The target is a DUF3224 domain-containing protein from Verrucomicrobiota, or possibly one domain of it.

Target sequence: MNIDLSNPDGQGIFAITAIQHKGQVMTAHMEGKVEGYGLVRLTHDYEHISNVGHDGRSGGTVSGTAEAILDNGGVVSTPHMGTFTRDGGKMTVYFTDYVTNGDFNFVRFEVDLISKSSNVSFWSLK

Its site spans several strands and nearby loops. Hydrophobic side chains such as I13, Y37, L70 and F122 mix with the acids D9, E35, D71, D103 and E110, the basic K33, and accessible backbone around P8 and G36. The binder is an antibody Fv, numbered sequentially along each chain, and its residues are marked heavy or light.

Starting design: VH: EVQLVESGGGLVQPGGSLRLSCAASGFTVSKKQMSWVRQAPGKGLEWVATITSKSGVTYYLDSVKGRFTISRDSSKNTLYLQMNSLRAEDTAVYYCAPPGFFYEKYWGQGTLVTVSS VL: DIQMTQSPSSLSASVGDRVTITCKASQNVDGYLAWYQQKPGKAPKTLIYLASKLATGVPSRFSGSGSGTDFTLTISSLQPEDFATYFCLQYDNGKYTFGQGTKVEIK

The predicted pose of the binder on its target:
């Protein structure tokens, strides 16, 4: 099985609707449409690791859950976890998810904390 | 490398039927939202139908709804457009295409459907 | 249904000119907007997706901007190979709508 990172199986756009900070964890709430999954709402917890990069970059772990209201009215959800890198107001996030409908995805978020948006791309793993 | 090859076009009388095929390589058709797009001679592009990747929900241009059916066959990695009750205004080159986020440099060559008595 | 109004319908420009083409949607389509190029006798090809992302292999002189209802394709320095017709496409849902097209002619 090949994953062609230049050729995602679907994409979407999220608005960041809220950000909370507690200690070293940043919680982001997002909502938007994702191709194939309809309207999605999610929560990501980003936990920074203090010893990333000498150029001012950071990174860490992400955990979260998402719920999608499909175009046909069905509802699916997915817990997920992964890692991220951060350069100022921009983050690149990678995780896998297992969806309650049996889908299994590799997922990339491109997050812009200043514009309060993110782009999602996914690749189906089965 | 992604390739899309449309086939099944031809000359047909009004009221007739054709089934168009779109054979895909370099990606899995069932994993992507797929569409048919047409272009009448000397005219612009017109979207015809879409099938979604996950739930398989279908959408149609109003003028073809009830006459055309989009479908796919995962075992053959092929997208189909069944066209019934064809009309002169359905005359066009038909392309299959993923959604606009799919960055393929060219669609396919298309397949010409001519509806004429 | 969402209508897409593309302007201008045609334009003439010289090599090296900055060219701007716009599309306006009748309702919010967020960032689900693509741009296509079609040369005479050829199938279309994708230039821009998600309003502003360049498709693979597309020269950096092409750029897209906008969100919601108002979108712009810009060619920063027109080249002879850019003589073509350009279409926008909204794809917010499964029902898509193309703009009418913009023919770019070289003076």
């Amino acid at each position: 099985m090949n994953i062609d990172l230049s050729n995602p199986d679907g994409q979407g756009i999220f608005a960041i609707t809220a950000i909370q900070h507690k200690g070293q964890v940043m919680t982001a709430h997002m909502e938007g449409k994702v191709e194939g999954y309809g309207l999605v709402r999610l929560t990501h917890d980003y936990e920074h690791i203090s010893n990333v990069g000498h150029d001012g970059r950071s990174g860490g772990t992400v955990s979260g859950t998402a719920e999608a209201i499909l175009d046909n009215g069905g509802v699916v959800s997915t817990p997920h976890m992964g890692t991220f890198t951060r350069d100022g107001g921009k983050m690149t996030v990678y995780f896998t998810d297992y969806v309650t409908n049996g889908d299994f995805n590799f997922v990339r978020f491109e997050v812009d904390l200043i514009s309060k948006s993110s782009n999602v791309s996914f690749w189906s793993l089965k | 490398e992604v390739q899309l090859v449309e086939s099944g076009g031809g000359l047909v009388q009004p009221g007739g039927s054709l089934r168009l095929s779109c054979a895909a390589s370099g990606f899995t058709v069932s994993k992507k939202q797929m569409s048919w797009v047409r272009q009448a001679p000397g005219k612009g592009l017109e979207w015809v139908a879409t099938i979604t990747s996950k739930s398989g929900v279908t959408y149609y241009l109003d003028s073809v709804k009830g006459r055309f059916t989009i479908s796919r066959d995962s075992s053959k990695n092929t997208l189909y457009l069944q066209m019934n009750s064809l009309r002169a205004e359905d005359t066009a080159v038909y392309y299959c295409a993923p959604p606009g986020f799919f960055y393929e440099k060219y669609w396919g060559q298309g397949t010409l459907v001519t509806v004429s008595s | 249904d969402i209508q897409m109004t593309q302007s201008p319908s045609s334009l003439s420009a010289s090599v090296g000119d900055r060219v701007t083409i716009t599309c306006k949607a009748s309702q919010n389509v967020d960032g689900y907007l693509a741009w296509y190029q079609q040369k005479p006798g050829k199938a279309p090809k994708t230039l821009i997706y998600l309003a502003s992302k360049l498709a693979t292999g597309v020269p950096s002189r092409f750029s897209g901007s906008g969100s919601g209802t108002d979108f712009t394709l810009t060619i920063s320095s027109l080249q002879p190979e850019d003589f073509a017709t350009y279409f926008c496409l909204q794809y917010d849902n499964g029902k898509y709508t193309f703009g009418q097209g913009t023919k770019v002619e070289i003076k």

Each mutant is compared with the parent sequence, meaning the best design up to that point. All structures and changes in binding come from computation, not from experiment.

Light Y32F alters a CDR-L1 tyrosine that lies against target G12, I13 and K33 and hydrogen bonds to the backbone of I13 and K33. Predicted binding is about the same, and the parent stays. Phenylalanine keeps the packing without the hydrogen bonds, suggesting that the ring matters more than its hydroxyl.

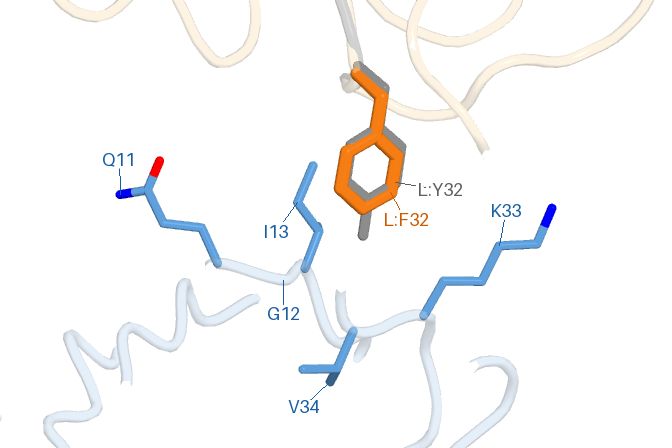
Light Y32F near target G12, I13 and K33, with the old side chain in gray, the new one in orange and target residues in blue. Each close-up shows one of several predicted models, with close polar atoms joined by dashes; some don't hold up in repeat predictions, and the text doesn't count them.

Heavy Y103H replaces a CDR-H3 ring resting on target S6 and N7. The mutant comes out level in the prediction and is not adopted. Histidine finds no steady contact, so the tyrosine's packing on this loop appears to contribute little.

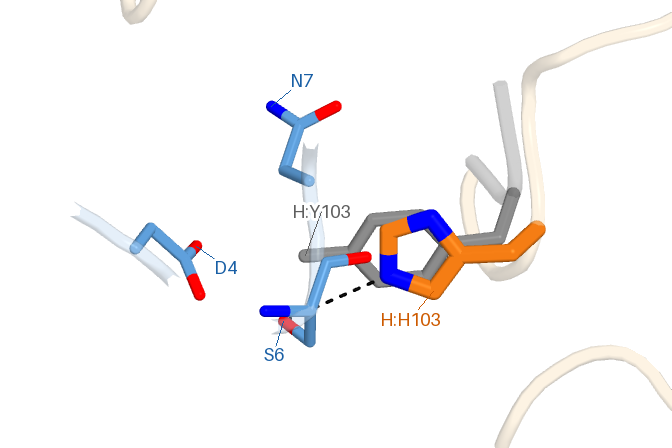
Heavy Y103H beside target D4, S6 and N7.

Light Y32Q returns to the tyrosine covering target G12, I13 and K33. It is predicted to weaken binding greatly, and no reliable complex emerges. Glutamine can form hydrogen bonds but lacks a broad, flat face. Since phenylalanine is tolerated, the aromatic surface is probably what this patch needs.

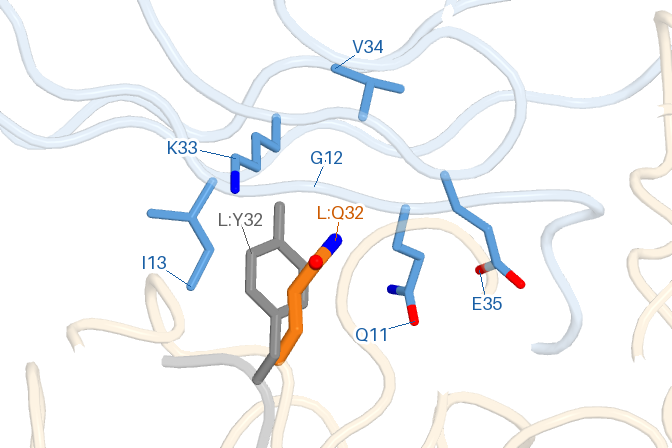
Light Y32Q with target G12, I13, K33 and their neighbors.

Heavy T52I + F101Y changes a CDR-H2 threonine that grazes target D71 and a CDR-H3 phenylalanine that meets target G10, Q11 and E35. The pair is predicted to improve binding and becomes the parent sequence. Isoleucine settles against target G36, while tyrosine keeps the E35 contact and hydrogen bonds to the D9 backbone. Heavy Y59 also gains a hydrogen bond to target D71. Added nonpolar packing and the new hydroxyl could each help, but their effects cannot be separated.

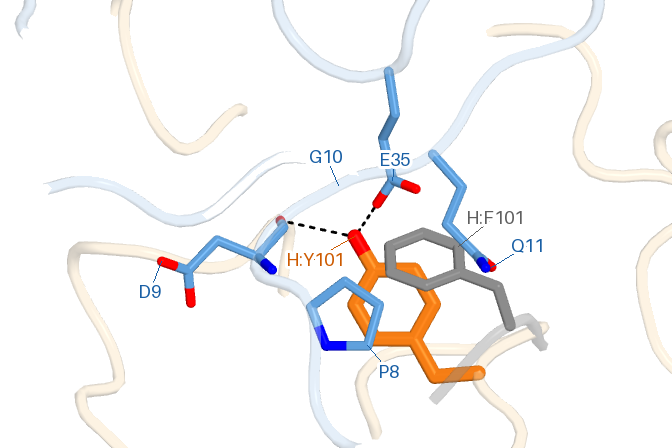
Heavy F101Y among target P8, D9, G10, Q11 and E35.

Heavy Y59S shortens the CDR-H2 residue that now hydrogen bonds to target D71. This mutant comes out far behind in the prediction. Serine makes no lasting contact, and heavy K54 loses its packing against target F122. The tyrosine may provide both reach and support for the neighboring loop.

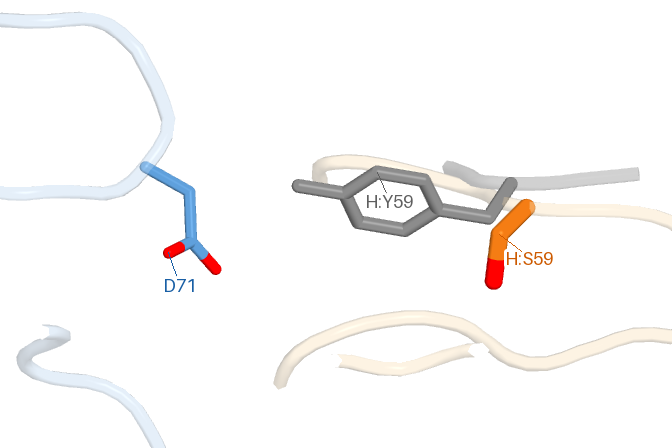
Heavy Y59S opposite target D71.

Heavy S55T adds a methyl group to a CDR-H2 serine with no steady target contact. It is expected to enhance affinity and is carried forward. Threonine nestles against target L70 and N72, plausibly filling a small gap beside the leucine, and heavy Y101 now hydrogen bonds to the target P8 backbone. The bond from heavy Y59 to target D71 disappears, so that bond alone is unlikely to explain the cost of Y59S.

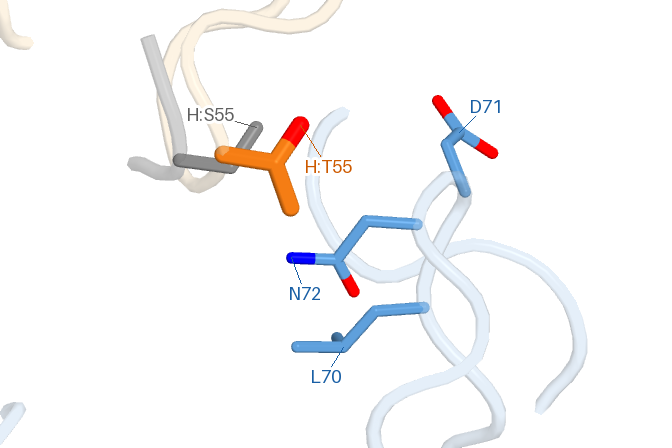
Heavy S55T next to target L70, D71 and N72.

Heavy K54Y + light Y49T involves a CDR-H2 lysine that lies along target G36, Y37 and F122 and forms a salt bridge with D103, together with a framework tyrosine that brushes target Q11. The combination is predicted to impair binding severely. The antibody shifts: heavy Y54 rests on target L70, light T49 hydrogen bonds to Q11, and heavy K32 loses its hydrogen bonds to N7 and P8. Loss of the salt bridge is a likely cause, though either mutation may contribute.

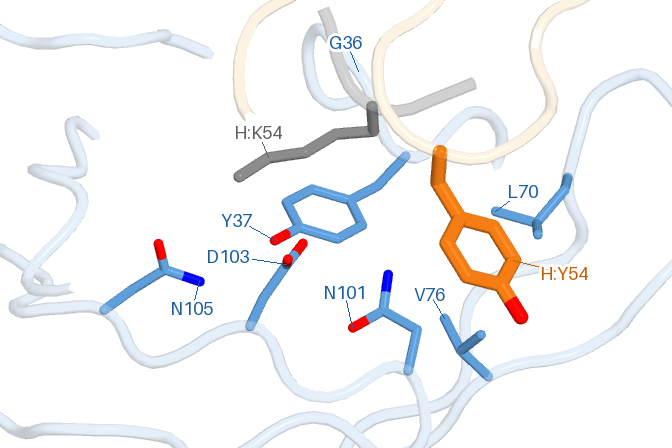
Heavy K54Y with target G36, Y37, L70 and D103.

Heavy K54W changes only the lysine paired with target D103. It is expected to hurt badly, and the model cannot place the antibody with confidence. Lysine offers a slender hydrocarbon stem for target Y37 and F122 and a positive tip for D103, a combination that a bulky, neutral indole probably cannot replace.

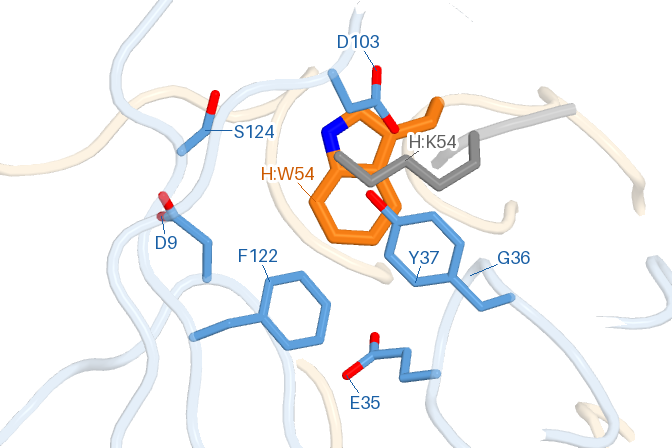
Heavy K54W amid target G36, Y37, D103 and F122.

Heavy T55K + Y59L replaces the threonine against target L70 and N72 and the tyrosine that now only skims D71. The prediction puts this mutant far behind, with no dependable binding geometry. Lysine may be too long for the threonine's niche, and leucine may lack the support of the aromatic ring, but neither is tested alone.

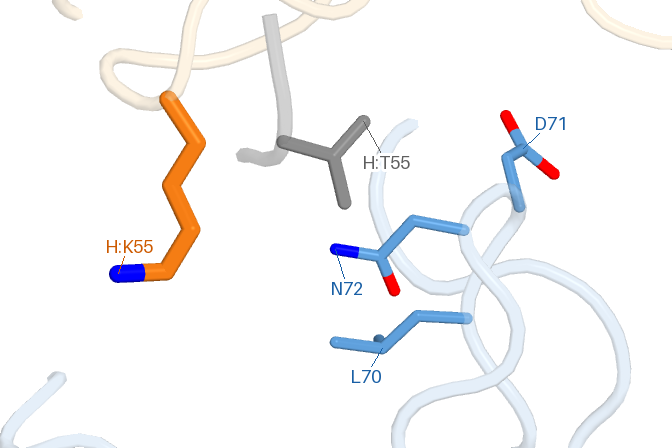
Heavy T55K near target L70, D71 and N72, with the mutant overlaid on the earlier design's pose.

Heavy T55S + light G31S removes the methyl beside target L70 and N72 and enlarges a CDR-L1 glycine in marginal contact with target I13. Together they are expected to reduce affinity sharply. Both serines make only glancing contacts, and heavy K54 packs less against target D103. Undoing the earlier threonine gain probably explains part of the loss, and replacing the flexible glycine may add to it.

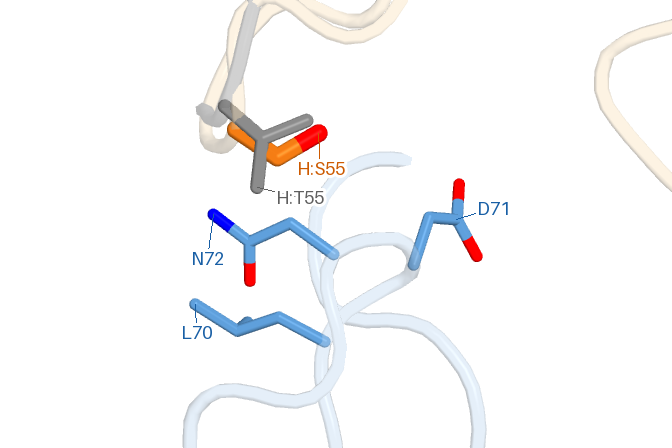
Heavy T55S facing target L70, D71 and N72.

Heavy Y101R + light Y91R exchanges two tyrosines. The heavy one packs with target P8 and Q11 and hydrogen bonds to the P8 backbone, while the light one, in CDR-L3, just reaches target E35. Binding is predicted to weaken drastically, and the complex is left without a convincing arrangement. Despite the nearby target acids, long, charged side chains may fit poorly where the rings sat. Their separate shares are unknown.

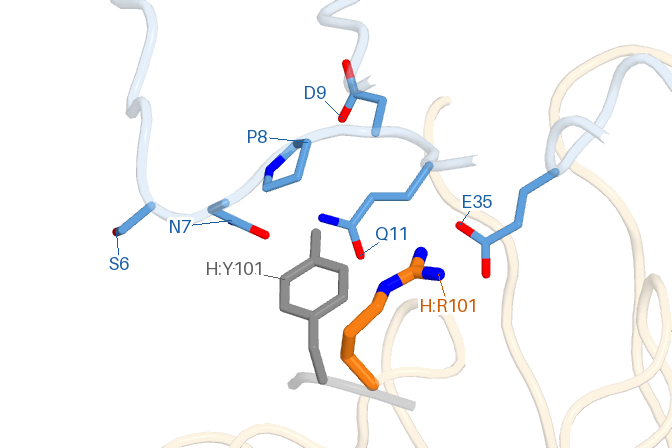
Heavy Y101R near target P8, D9, Q11 and E35, with the mutant superimposed on the earlier design's pose.

Heavy K54W + Y103F alters the lysine bridging to target D103 and a tyrosine now at the fringe of target D4 and S6. This pair is expected to hurt greatly and yields no trustworthy pose. K54W does the same alone, so the result says little about the phenylalanine.

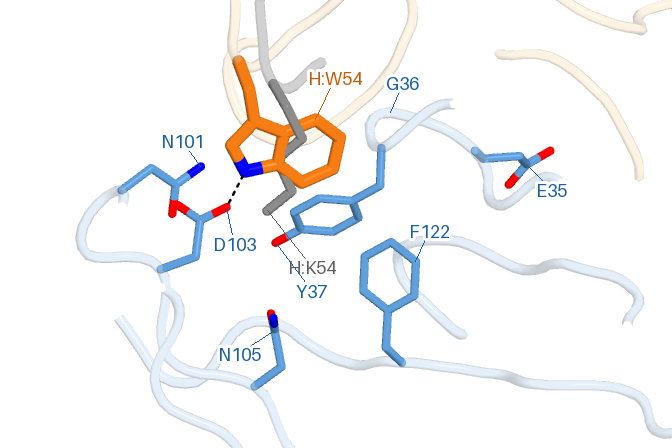
Heavy K54W with target G36, Y37, D103 and F122 around it.

Heavy K54G + light Y32R removes the side chain that reaches target D103 and replaces the ring over target G12 and I13. The mutant falls far behind in the prediction, with no well-defined complex. Losing both the salt bridge and the aromatic packing is a plausible explanation, consistent with the single mutations at each position.

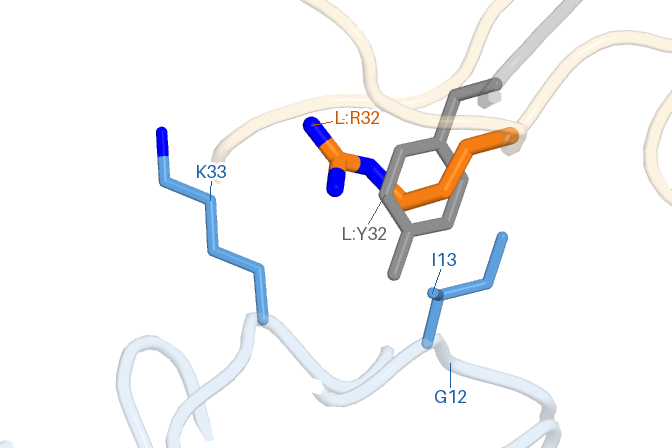
Light Y32R beside target G12, I13 and K33.

Light L50P changes a CDR-L2 leucine that leans on target I13. It is predicted to impair binding. Proline scarcely reaches the isoleucine, and a new hydrogen bond from light N93 to target K33 does not appear to compensate. The likely cost is lost hydrophobic contact, perhaps with strain in the loop.

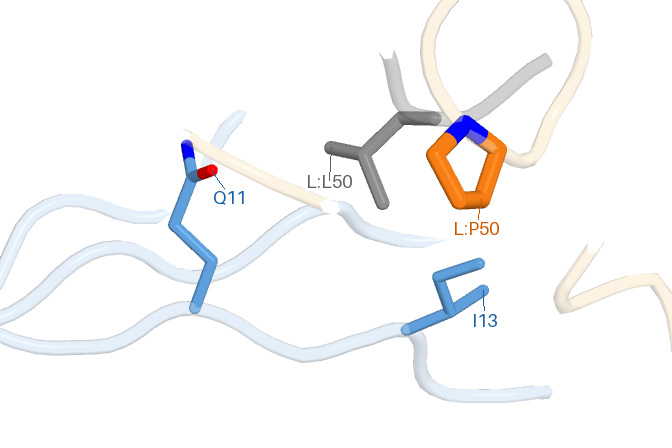
Light L50P next to target Q11 and I13.

Heavy Q33D modifies a CDR-H1 glutamine with only faint contact to target E35 and G36. The mutant comes out ahead in the prediction and becomes the parent sequence. Aspartate hydrogen bonds to the G36 backbone, while heavy Y101 gives up its bond to target P8. A short carboxylate seems well placed to accept a bond from the backbone amide, even with the acidic E35 nearby.

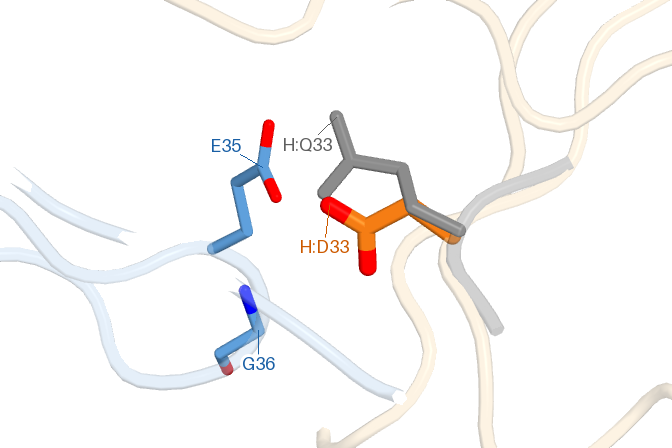
Heavy Q33D by target E35 and G36.

Light Y91F removes the hydroxyl from the tyrosine at the edge of target E35. It is expected to reduce affinity. Phenylalanine has no stable target contact. Heavy Y101 and F102 gain contacts around target Q11, but heavy K31 loses its hydrogen bond to the K126 backbone and heavy K32 its salt bridge with D9. The hydroxyl may help position the surrounding loops.

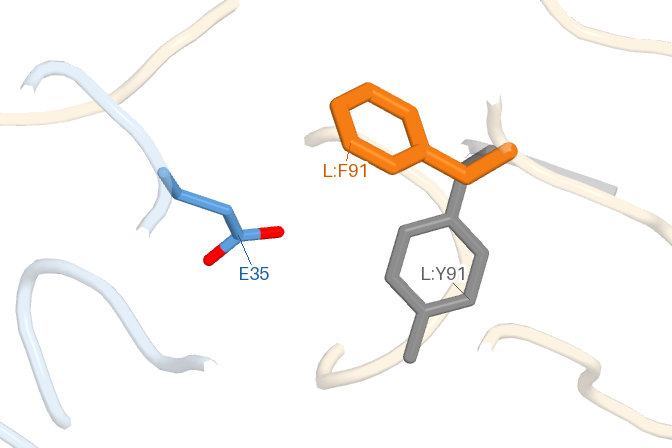
Light Y91F near target E35.

Heavy E104T changes a CDR-H3 glutamate that has no persistent contact with the target. It is predicted to weaken binding, so the parent stays. Threonine makes no steady contact either, and heavy Y101 loses its packing on target Q11. Direct contacts do not explain the result, though the loop's shape may be affected.

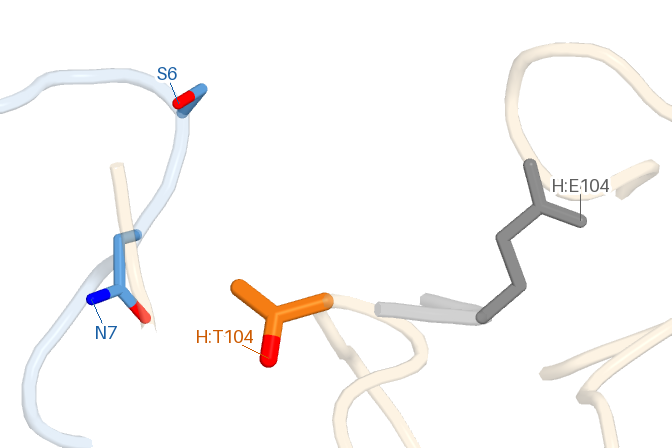
Heavy E104T near target S6 and N7, with the old binder overlaid on the new pose.

The best design carries heavy Q33D + T52I + S55T + F101Y and an unchanged light chain. It comes out far ahead of the starting design in the prediction, and its modelled interface is moderately confident.

Final design: VH: EVQLVESGGGLVQPGGSLRLSCAASGFTVSKKDMSWVRQAPGKGLEWVATIISKTGVTYYLDSVKGRFTISRDSSKNTLYLQMNSLRAEDTAVYYCAPPGYFYEKYWGQGTLVTVSS VL: DIQMTQSPSSLSASVGDRVTITCKASQNVDGYLAWYQQKPGKAPKTLIYLASKLATGVPSRFSGSGSGTDFTLTISSLQPEDFATYFCLQYDNGKYTFGQGTKVEIK

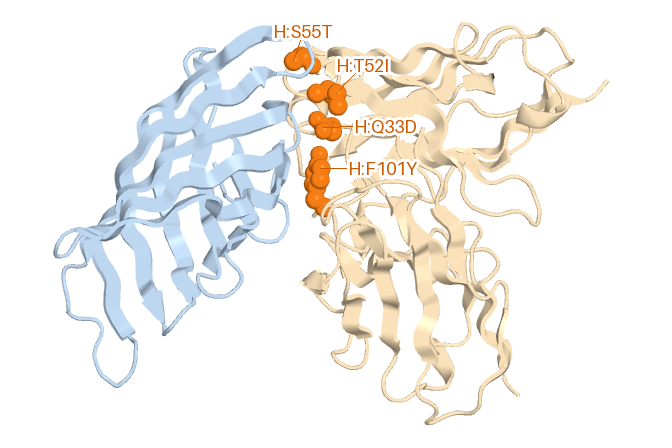
The whole final complex, with the target in pale blue, the binder in pale orange and side chains that differ from the start as orange spheres.

For this target, the predictions favor lysine at heavy 54, lying along target Y37 and F122 to reach D103, and an aromatic ring at light 32 over target G12, I13 and K33. Around these anchors they favor compact side chains: threonine at heavy 55 against target L70, aspartate at heavy 33 for the G36 backbone, and leucine at light 50 against I13. Heavy I52 and Y101 are favored as a pair. Salt bridges from heavy K32, light K53 and light D92 to target D9, E110 and K33, respectively, also appear in the final model, although those positions are untested.

The predictions argue against a bulky aromatic in place of the anchoring lysine, a flexible polar residue at light 32 and proline at light 50. They also favor keeping heavy Y59, heavy E104 and light Y91, whose replacement is costly even though they make little direct contact in the final complex.